# An antibody against the FZ domain of mouse sFRP5

The target is the frizzled (FZ) domain of mouse secreted frizzled-related protein 5, or sFRP5, a modulator of Wnt signalling. The site of interest is a largely helical surface where hydrophobic side chains lie alongside a lysine and an arginine.

Target sequence: SKPPQCLDIPADLPLCHTVGYKRMRLPNLLEHESLAEVKQQASSWLPLLAKRCHSDTQVFLCSLFAPVCLDRPIYPCRSLCEAARAGCAPLMEAYGFPWPEMLHCHKFPLDNDLCIAV

The binder is an antibody Fv, made of heavy and light variable domains.

Starting sequences: VH: EVQLVESGGGLVKPGGSLRLSCAASGFTFNLFDMHWVRQTPEKRLEWVATINEDGSETYFPDSVKGRFTISRDNAKNSLYLQMNSLRAEDTAVYYCAREGGLGVGNEDEAQEVWGQGTTVTVSS VL: DIVMTQTPLSLSVTPGQPASISCKSSQRLVDDEGITYLNWYLQKPGQSPQLLIYYASVRASGVPDRFSGSGSGTDFTLKISRVEAEDVGVYYCMQDLEFPFTFGGGTKVEIK

This is the structural model for those sequences.
């Protein structure tokens, strides 16, 4: 298996630079293997964060794009996903964007001690 | 495919009036704030007006406040700038611009869009 | 009003060499979520301005990776790692944190 990498969340990843933890794991939970790929893919989510549709949106997105660097991958709990979706999906639908499959909440574990809850 | 086309520019004497239009296509017009920005002959850029998506809020800098009015007709996908009491310093190329959208995997919707501009000359 | 000050007023650059443009704001451009409302535009000869960088560091669609933006607070920099002939034009910074939105005075980039 490929070894995980830990790195500082850089200032030019503004989606996640201020999320509250300083180090991120690669590969991330969306299977991006390089920081360059993460920056490219994450940059399109900044306008949604700027709309402030939910207070947990940054934590939810960053749990996938720039997950905290721990011994094991830590996923968002379903409740965190559902909170972000409930706040932001209506806005996205108004702009013509369905909630994307990569963020479908059924993919994430029901709340437990090993995932990030609301 | 997103397009903004300005029209209505021309030569006008000081104190006169002019109405600019901006025809929008290729996107859902009523979801976006719209702006007018002008570029002086010295190539300086100056924001001139903003209108929100349903037209309920408008904003202007002091240099044009009270003389310029911004409006939109969402049924016709059109943006307007009414300019009254024109002065020589209002001479510029006037651009309409759409704010950037949500992005979210659609690059065309993420970036702001500018038209090609229409020239207004205020001269005796 | 937030004053945006660009330096230098012009640059003459040998092709393939780096270029750097500074923009300073009279107030901080970051909001309470950590988002910085600083944009960079390029106006090529005979064209309307086009967005290069938004949120201080995010490249707009189709912008080559030789362009990069950095900075926070009040001091911002646009860098072109290797200037090409198609990069000729006038570069502007702009803040859209608060009304009135304001632009820098522009920096003209030419090839030697």
């Amino acid at each position: 298996s490929k070894p995980p990498q830990c790195l500082d969340i850089p200032a030019d990843l503004p989606l996640c630079h201020t999320v509250g933890y300083k180090r991120m794991r690669l590969p991330n939970l969306l299977e991006h293997e390089s920081l360059a790929e993460v920056k490219q893919q994450a940059s399109s989510w900044l306008p949604l964060l700027a709309k402030r549709c939910h207070s947990d949106t940054q934590v939810f997105l960053c749990s996938l794009f720039a997950p905290v660097c721990l011994d094991r991958p830590i996923y968002p709990c379903r409740s965190l996903c559902e909170a972000a979706r409930a706040g932001c999906a209506p806005l996205m639908e108004a702009y013509g964007f369905p909630w994307p499959e990569m963020l479908h909440c059924h993919k994430f574990p029901l709340d437990n001690d090993l995932c990030i809850a609301v | 495919e997103v397009q903004l086309v300005e029209s209505g520019g021309g030569l006008v004497k000081p104190g006169g009036s002019l109405r600019l239009s901006c025809a929008a296509s290729g996107f859902t017009f009523n979801l976006f704030d719209m702006h007018w920005v002008r570029q002086t002959p010295e190539k300086r850029l100056e924001w001139v007006a903003t209108i929100n998506e349903d037209g309920s809020e408008t904003y202007f800098p002091d240099s044009v406040k009270g003389r310029f009015t911004i409006s939109r007709d969402n049924a016709k996908n059109s943006l307007y700038l009414q300019m009254n009491s024109l002065r020589a310093e209002d001479t510029a190329v006037y651009y309409c611009a759409r704010e950037g959208g949500l992005g979210v995997g659609n690059e065309d919707e993420a970036q702001e869009v500018w038209g090609q501009g229409t020239t207004v000359t205020v001269s005796s | 009003d937030i004053v945006m000050t660009q330096t230098p007023l012009s640059l003459s650059v040998t092709p393939g060499q780096p270029a750097s443009i500074s923009c300073k704001s009279s107030q901080r451009l970051v909001d309470d979520e950590g988002i910085t409302y600083l944009n960079w535009y390029l106006q090529k000869p005979g064209q309307s301005p086009q967005l290069l960088i938004y949120y201080a560091s995010v490249r707009a669609s189709g912008v080559p990776d030789r362009f990069s933006g950095s900075g926070s607070g009040t001091d911002f920099t646009l860098k072109i790692s290797r200037v090409e002939a198609e990069d000729v034009g006038v570069y502007y910074c702009m803040q859209d944190l608060e009304f009135p939105f304001t632009f820098g005075g522009g920096t003209k980039v030419e090839i030697k």

Numbering runs sequentially along each chain and follows no antibody scheme. On the target, the site takes in a helical stretch from Ser43 to Lys51, another from Leu91 to Tyr95, helical Gln58, and the loop residues Pro14, Thr18, Arg52 and Phe97.

Every structure and effect described here is a computed prediction, with no experiment behind it. We compare each variant with the parent sequence, meaning the best design up to that point.

## CDR-H3 and the acidic stretch of CDR-L1

Suppose we make the mutation heavy E109F in CDR-H3. Is it worth it?

Result: Not for binding, where no change is expected. Glutamate and phenylalanine both rest against target Phe97. The light chain gains backbone hydrogen bonds to target Thr18 and Gln58, but packing is lost elsewhere, including that of heavy Leu102 on target Phe97. These shifts may cancel, and Glu109 stays.

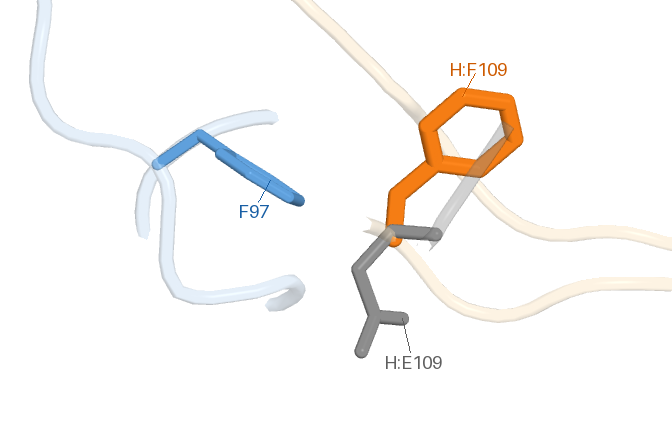
Heavy E109F beside target Phe97, with the old side chain in gray, the new one in orange and the target in blue. Each close-up shows one of several predicted models, with close polar atoms joined by dashes; the discussion ignores those that don't recur across predictions.

Would light D32K, in CDR-L1, be a step backward?

Result: Yes, predicted binding worsens sharply. Light Asp32 forms a salt bridge with target Arg52, whereas the lysine cannot be placed reliably, so its contacts are unknown. A likely explanation is that reversing the charge turns attraction into repulsion. We keep Asp32.

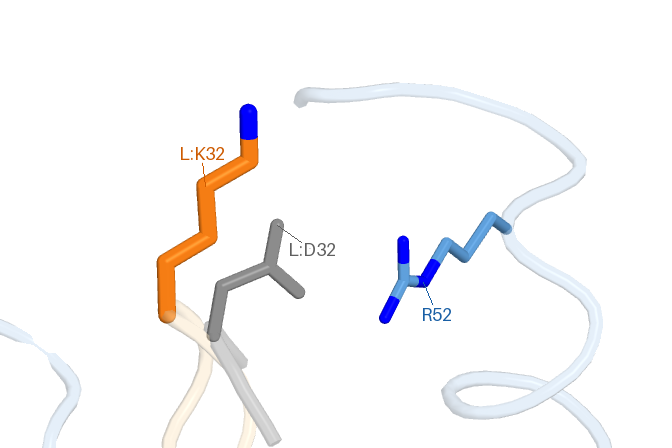
Light D32K beside target Arg52.

Is the predicted effect of heavy E107P on affinity positive, negative or null?

Result: Positive in the model, though slight. In CDR-H3, Glu107 has no consistent contact with the target, and proline only grazes target Ser44. So little contact hardly explains a gain; perhaps proline restricts the loop's motion. This variant becomes the parent sequence.

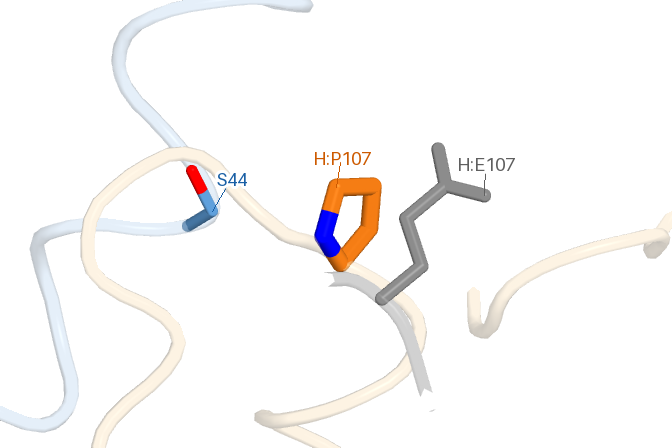
Heavy E107P near target Ser44.

## CDR-L1 along target Leu49, Ala50 and Arg52

Is the light E33L variant predicted to bind more strongly?

Result: Yes, stronger binding is predicted. In the current parent sequence, light Glu33 lies against target Arg52 without the salt bridge it makes in the starting design, and its backbone hydrogen-bonds to target Thr18. Leucine keeps both the packing and the backbone bond, so the contacts leave the gain unexplained. Possibly it avoids the cost of partly burying a charge. Leu33 is carried forward.

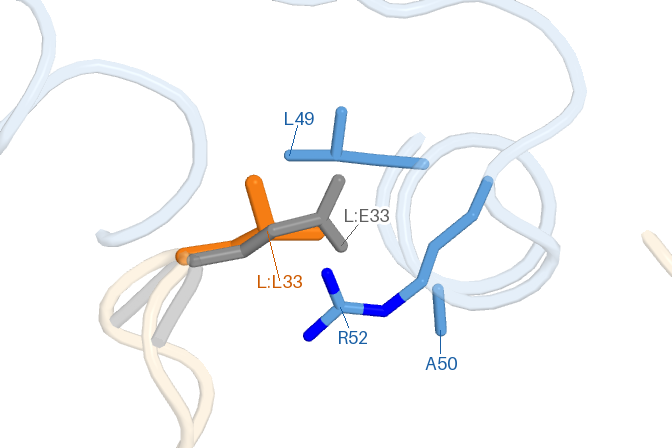
Light E33L with target Leu49, Ala50 and Arg52.

Can you tell whether light L33W is expected to bind more or less avidly than the parent sequence?

Result: Less avidly, by prediction. Tryptophan retains leucine's contacts with target Thr18 and Arg52 and also reaches target Leu49, Ser55 and Gln58. Touching more of the target need not mean fitting it better, and the rigid ring may be too bulky here. Leu33 remains.

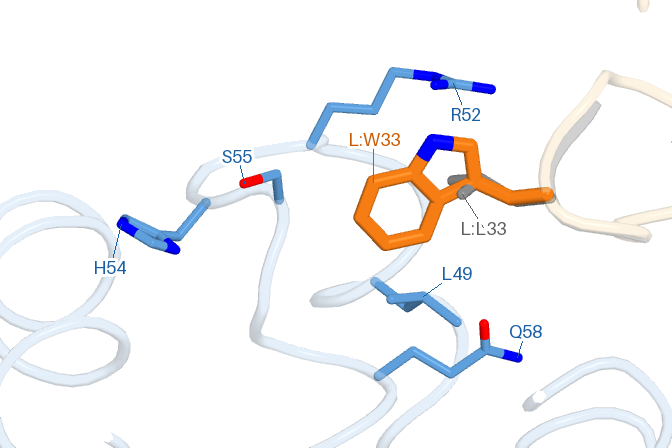
Light L33W among target Leu49, Arg52, His54, Ser55 and Gln58.

Consider light Y37W, farther along CDR-L1. Is it worth making?

Result: Not for binding, which is predicted to stay about the same. Tyrosine only brushes target Ala50, while the larger tryptophan settles against it. Among other shifts, heavy Val104 loses its backbone bond with target Ser44 and its packing on target Leu48 and Phe97, which may offset any benefit. We keep Tyr37.

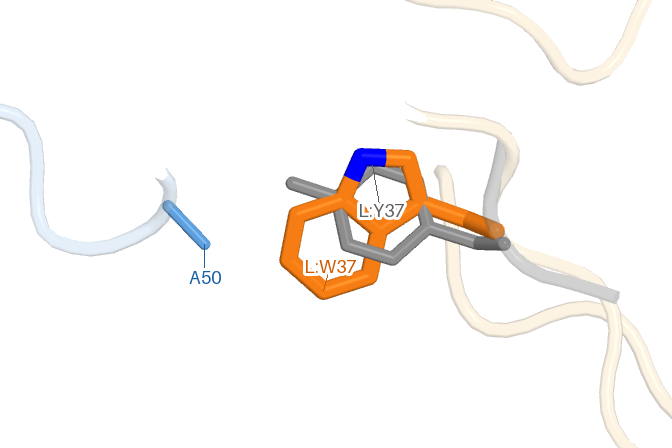
Light Y37W beside target Ala50.

Would light I35N set this binder back?

Result: Yes, and the predicted loss is large. Light Ile35 lies against target Leu49 and Ala50, whereas asparagine makes only glancing contact with target Leu46 and Ala50. A polar amide is probably a poor substitute for a branched hydrocarbon on this nonpolar face of the helix. Ile35 stays.

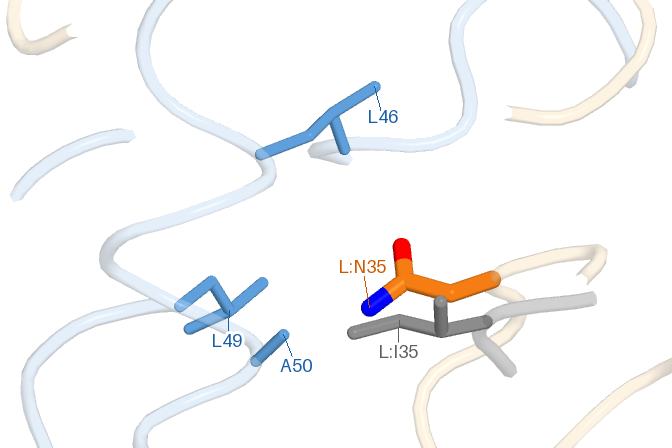
Light I35N facing target Leu46, Leu49 and Ala50.

## The central residues of CDR-H3 and CDR-L1

Does heavy V104W have a positive, negative or null effect on computed affinity?

Result: Null, as modelled. Valine contacts target Trp45, Leu48, Met92 and Phe97. Tryptophan keeps the backbone bond with target Ser44, leaves Trp45, and spreads onto target Pro47, Lys51, Leu91 and Tyr95. Meanwhile heavy Leu102 loses target Leu48, Lys51 and Leu91, so the ring seems largely to take over its neighbour's surface. Val104 is retained.

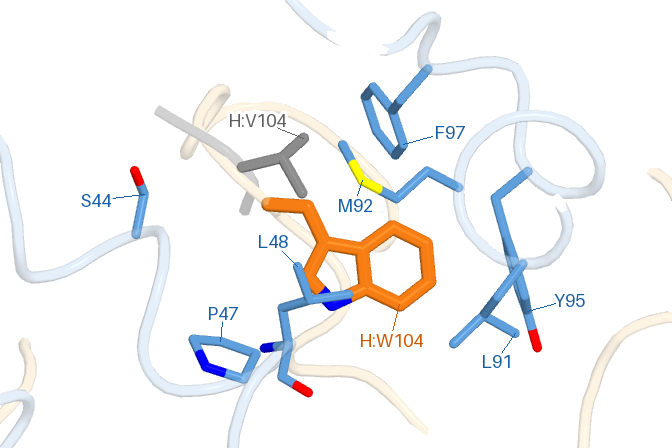
Heavy V104W with target Ser44, Pro47, Leu48, Leu91, Met92, Tyr95 and Phe97.

Should we expect the heavy L102M variant to bind more strongly?

Result: No, it is predicted to bind more weakly. Leucine spans both helical stretches, touching target Leu48, Lys51, Leu91, Met92 and Tyr95. Methionine exchanges target Met92 for Pro47. Although some contacts form elsewhere, heavy Leu31 loses its hold on target Tyr95, and heavy Val104 its backbone bond with target Ser44. Branched leucine may seat these loops better than flexible methionine, and it stays.

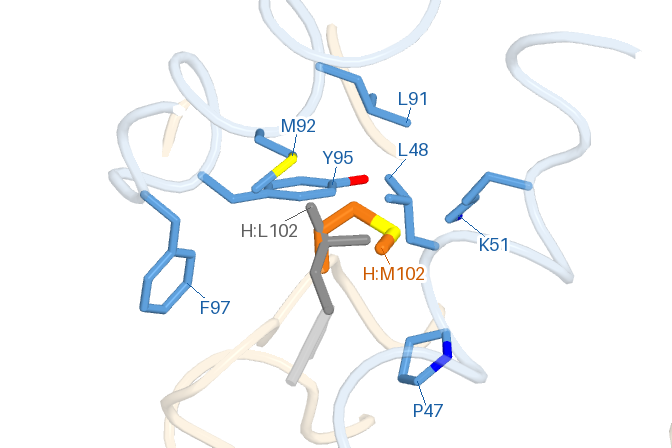
Heavy L102M among target Pro47, Leu48, Lys51, Leu91, Met92, Tyr95 and Phe97.

Would you say light L33Q is modelled to bind more or less avidly than the parent sequence?

Result: About equally avidly, in the model. Glutamine preserves the backbone bond to target Thr18 and the packing on target Arg52. It also lies against target Leu49 and hydrogen-bonds to that residue's backbone, while CDR-H3 loses some packing. The position apparently accepts a polar side chain, which suggests that leucine's advantage over glutamate comes from removing the charge. We continue with Leu33.

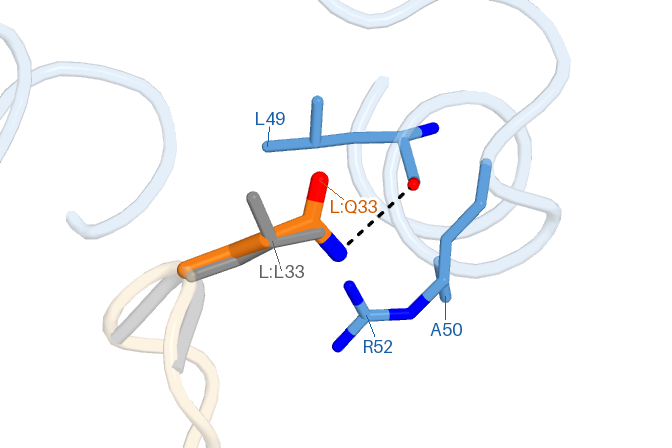
Light L33Q with target Leu49, Ala50 and Arg52.

## The flanks of CDR-H3

Now take heavy A110Y. Is this mutation worthwhile?

Result: Probably, yes, since a gain in binding is predicted. Alanine scarcely reaches target Pro47, whereas tyrosine packs against it, and aromatic rings often pair well with proline. Heavy Leu102 also gains contact with that proline, and hydrogen bonds appear from heavy Glu99 to target Tyr95 and from the light Leu33 backbone to target Gln58. Better filling around the proline plausibly accounts for the gain. Tyr110 joins the parent sequence.

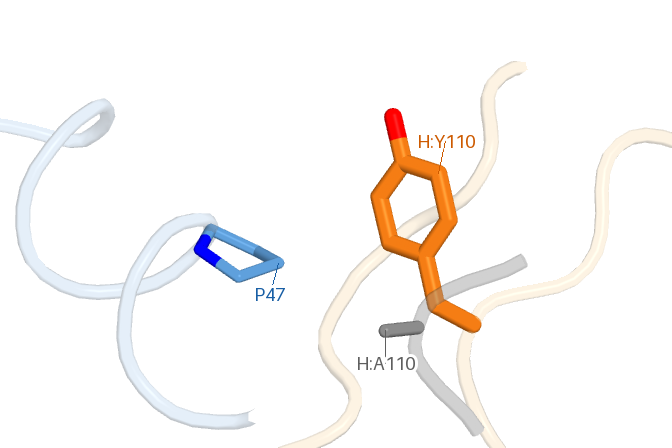
Heavy A110Y beside target Pro47.

Would heavy G101W be a step backward?

Result: Yes, modelled binding worsens. Glycine sits just within reach of target Pro47, Lys51 and Tyr95. Tryptophan presses on target Tyr95 and Phe97, but heavy Leu102 loses target Leu48 and Met92, and heavy Glu99 loses its bond to target Tyr95. The added bulk, or the loss of glycine's backbone freedom, may unsettle the loop. Gly101 stays.

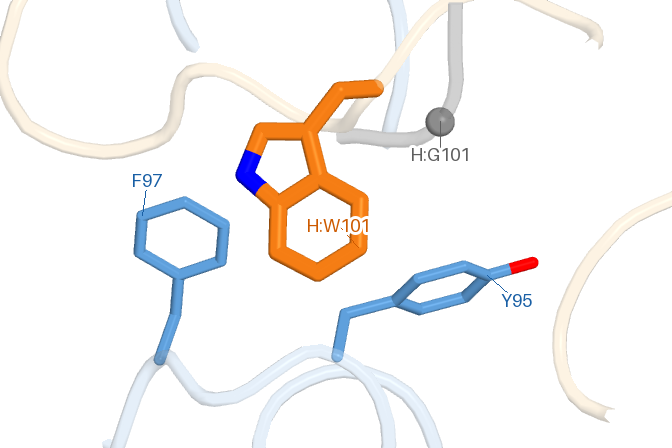
Heavy G101W with target Tyr95 and Phe97.

## The loops along target Ser43 to Arg52

Is the expected effect of light V58I, in CDR-L2, positive, negative or null?

Result: Null, with predicted affinity essentially unchanged. Valine contacts target Ser43, and isoleucine, one carbon larger, also reaches target Leu46, as light Ile35 now does. Heavy Glu99 loses its bond to target Tyr95. Either branched side chain seems adequate, and we keep Val58.

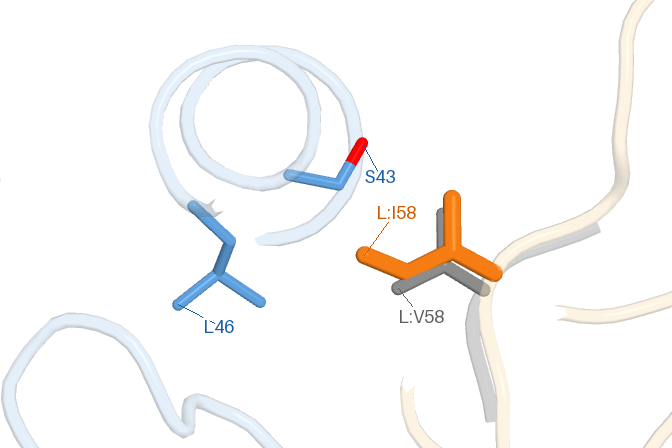
Light V58I beside target Ser43 and Leu46.

Is the light L33S variant predicted to bind the target more strongly?

Result: No, the prediction is for weaker binding. Serine maintains the backbone bonds to target Thr18 and Gln58 and the contact with target Leu49, but lacks leucine's packing on target Arg52. Light Val58 also loses target Ser43. Serine is probably too short, so the variants at this position together point to a medium-sized, uncharged side chain. Leu33 remains.

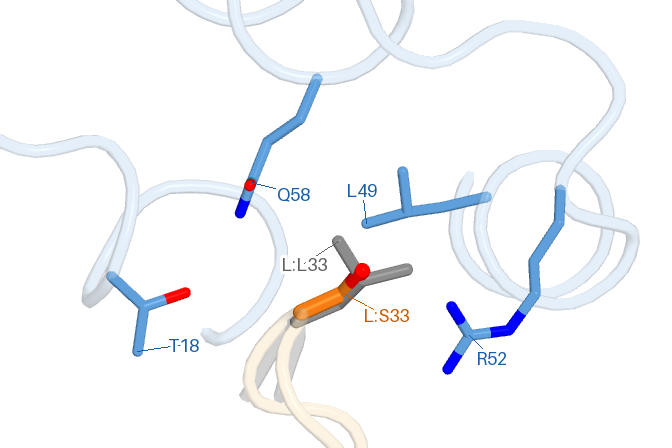
Light L33S with target Thr18, Leu49, Arg52 and Gln58.

May I ask whether you expect light Y37A to bind more or less avidly than the parent sequence?

Result: Less avidly, as computed. Tyrosine's marginal contact with target Ala50 disappears, which alone seems too little to explain the drop. However, light Asp31 also loses its salt bridge with target Arg52, and light Leu33 its packing on target Leu49. The ring may therefore support the shape of CDR-L1, a job tryptophan could also do. Tyr37 is retained.

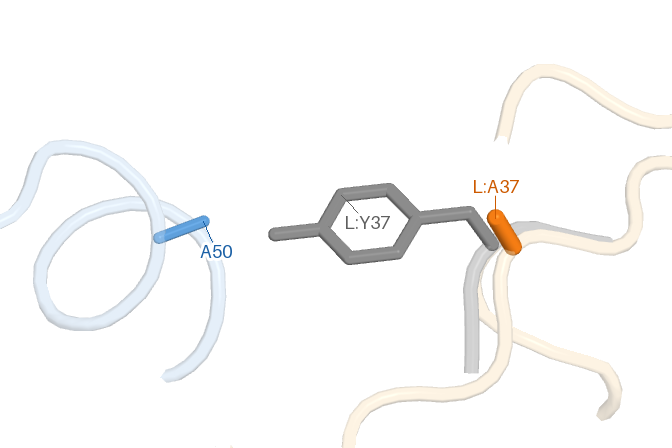
Light Y37A near target Ala50.

Think about heavy V104L in CDR-H3. Is it worth the change?

Result: Not for binding, as no difference is expected. Leucine covers the same target residues as valine: Trp45, Leu48, Met92 and Phe97. Heavy Leu102 loses target Met92 and heavy Glu99 its bond to target Tyr95, with no evident cost. This patch seems to accommodate hydrophobic side chains of several sizes. Val104 stays.

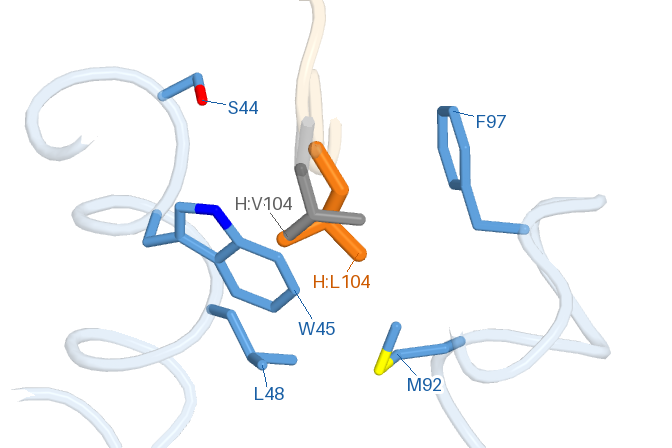
Heavy V104L among target Ser44, Trp45, Leu48, Met92 and Phe97.

Would heavy V104P move this binder backward?

Result: Yes, binding is predicted to fall. Proline keeps valine's contacts with target Trp45 and Met92 but gives up Leu48 and Phe97. Heavy Leu102 also loses target Leu48, and heavy Glu99 loses both its salt bridge with target Lys51 and its bond to target Tyr95. Since leucine and tryptophan are tolerated, proline's constrained backbone is a likely cause. We keep valine.

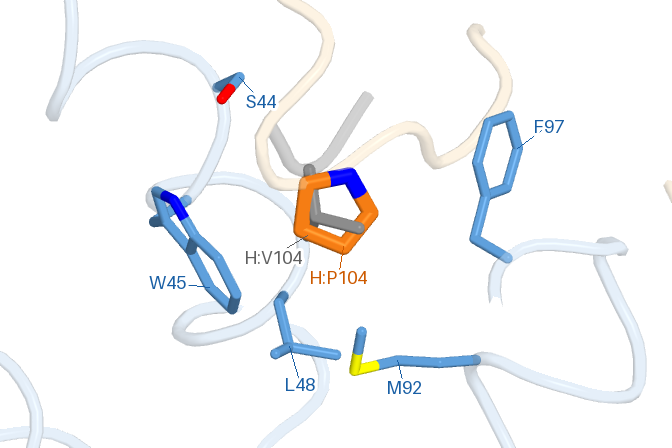
Heavy V104P among target Ser44, Trp45, Leu48, Met92 and Phe97.

With heavy Tyr110 now present, is the predicted effect of light Y37W positive, negative or null?

Result: Null again for computed affinity. Tryptophan turns tyrosine's faint touch on target Ala50 into firmer packing, while heavy Glu99 loses its bond to target Tyr95. Either aromatic ring appears to serve CDR-L1, and the parent sequence is unchanged.

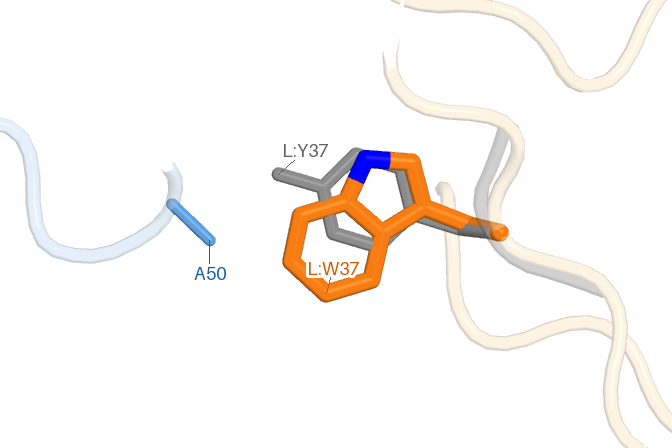
Light Y37W next to target Ala50.

## The interface as a whole

The best design of the series carries heavy E107P, heavy A110Y and light E33L. It is predicted to bind far better than the starting design, although confidence in its modelled interface is only moderate.

Final sequences: VH: EVQLVESGGGLVKPGGSLRLSCAASGFTFNLFDMHWVRQTPEKRLEWVATINEDGSETYFPDSVKGRFTISRDNAKNSLYLQMNSLRAEDTAVYYCAREGGLGVGNPDEYQEVWGQGTTVTVSS VL: DIVMTQTPLSLSVTPGQPASISCKSSQRLVDDLGITYLNWYLQKPGQSPQLLIYYASVRASGVPDRFSGSGSGTDFTLKISRVEAEDVGVYYCMQDLEFPFTFGGGTKVEIK

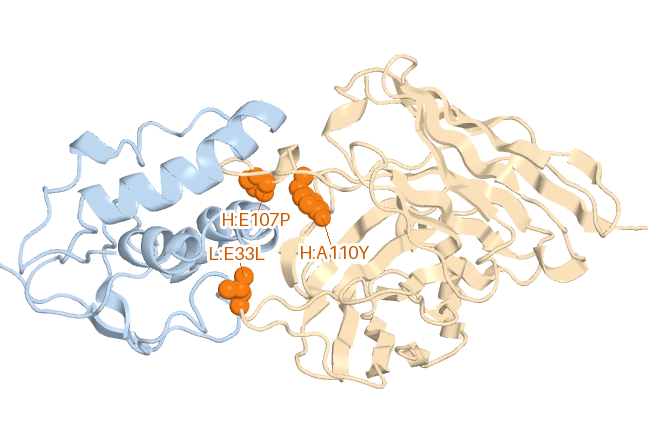
The whole final complex, with the target in pale blue, the binder in pale orange and the side chains that differ from the start as orange spheres.

So what does this target want from a binder? On the heavy chain, the predictions favor hydrophobic coverage of target Leu48, Met92, Tyr95 and Phe97, with leucine at position 102 and valine, leucine or tryptophan at 104. They favor tyrosine at heavy 110 against target Pro47, glycine over tryptophan at heavy 101 and, slightly, proline at heavy 107. Heavy Leu31 and Phe32 also meet target Tyr95, and heavy Glu99 pairs with target Lys51, though no variant tests these positions directly.

On the light chain, the predictions favor aspartate at 32, which joins Asp31 opposite target Arg52, and a nonpolar residue such as isoleucine at 35 against target Leu49 and Ala50. Light 33 does best with a medium-sized, uncharged side chain such as leucine or glutamine, and light 37 with an aromatic ring.

The predictions argue most strongly against a positive charge at light 32 and a small polar residue at light 35. They also disfavor tryptophan or serine at light 33, alanine at light 37, methionine at heavy 102 and proline at heavy 104. Extra bulk brings no predicted benefit at heavy 104, heavy 109 or light 58, so any new contact should be weighed against what the rest of the interface gives up.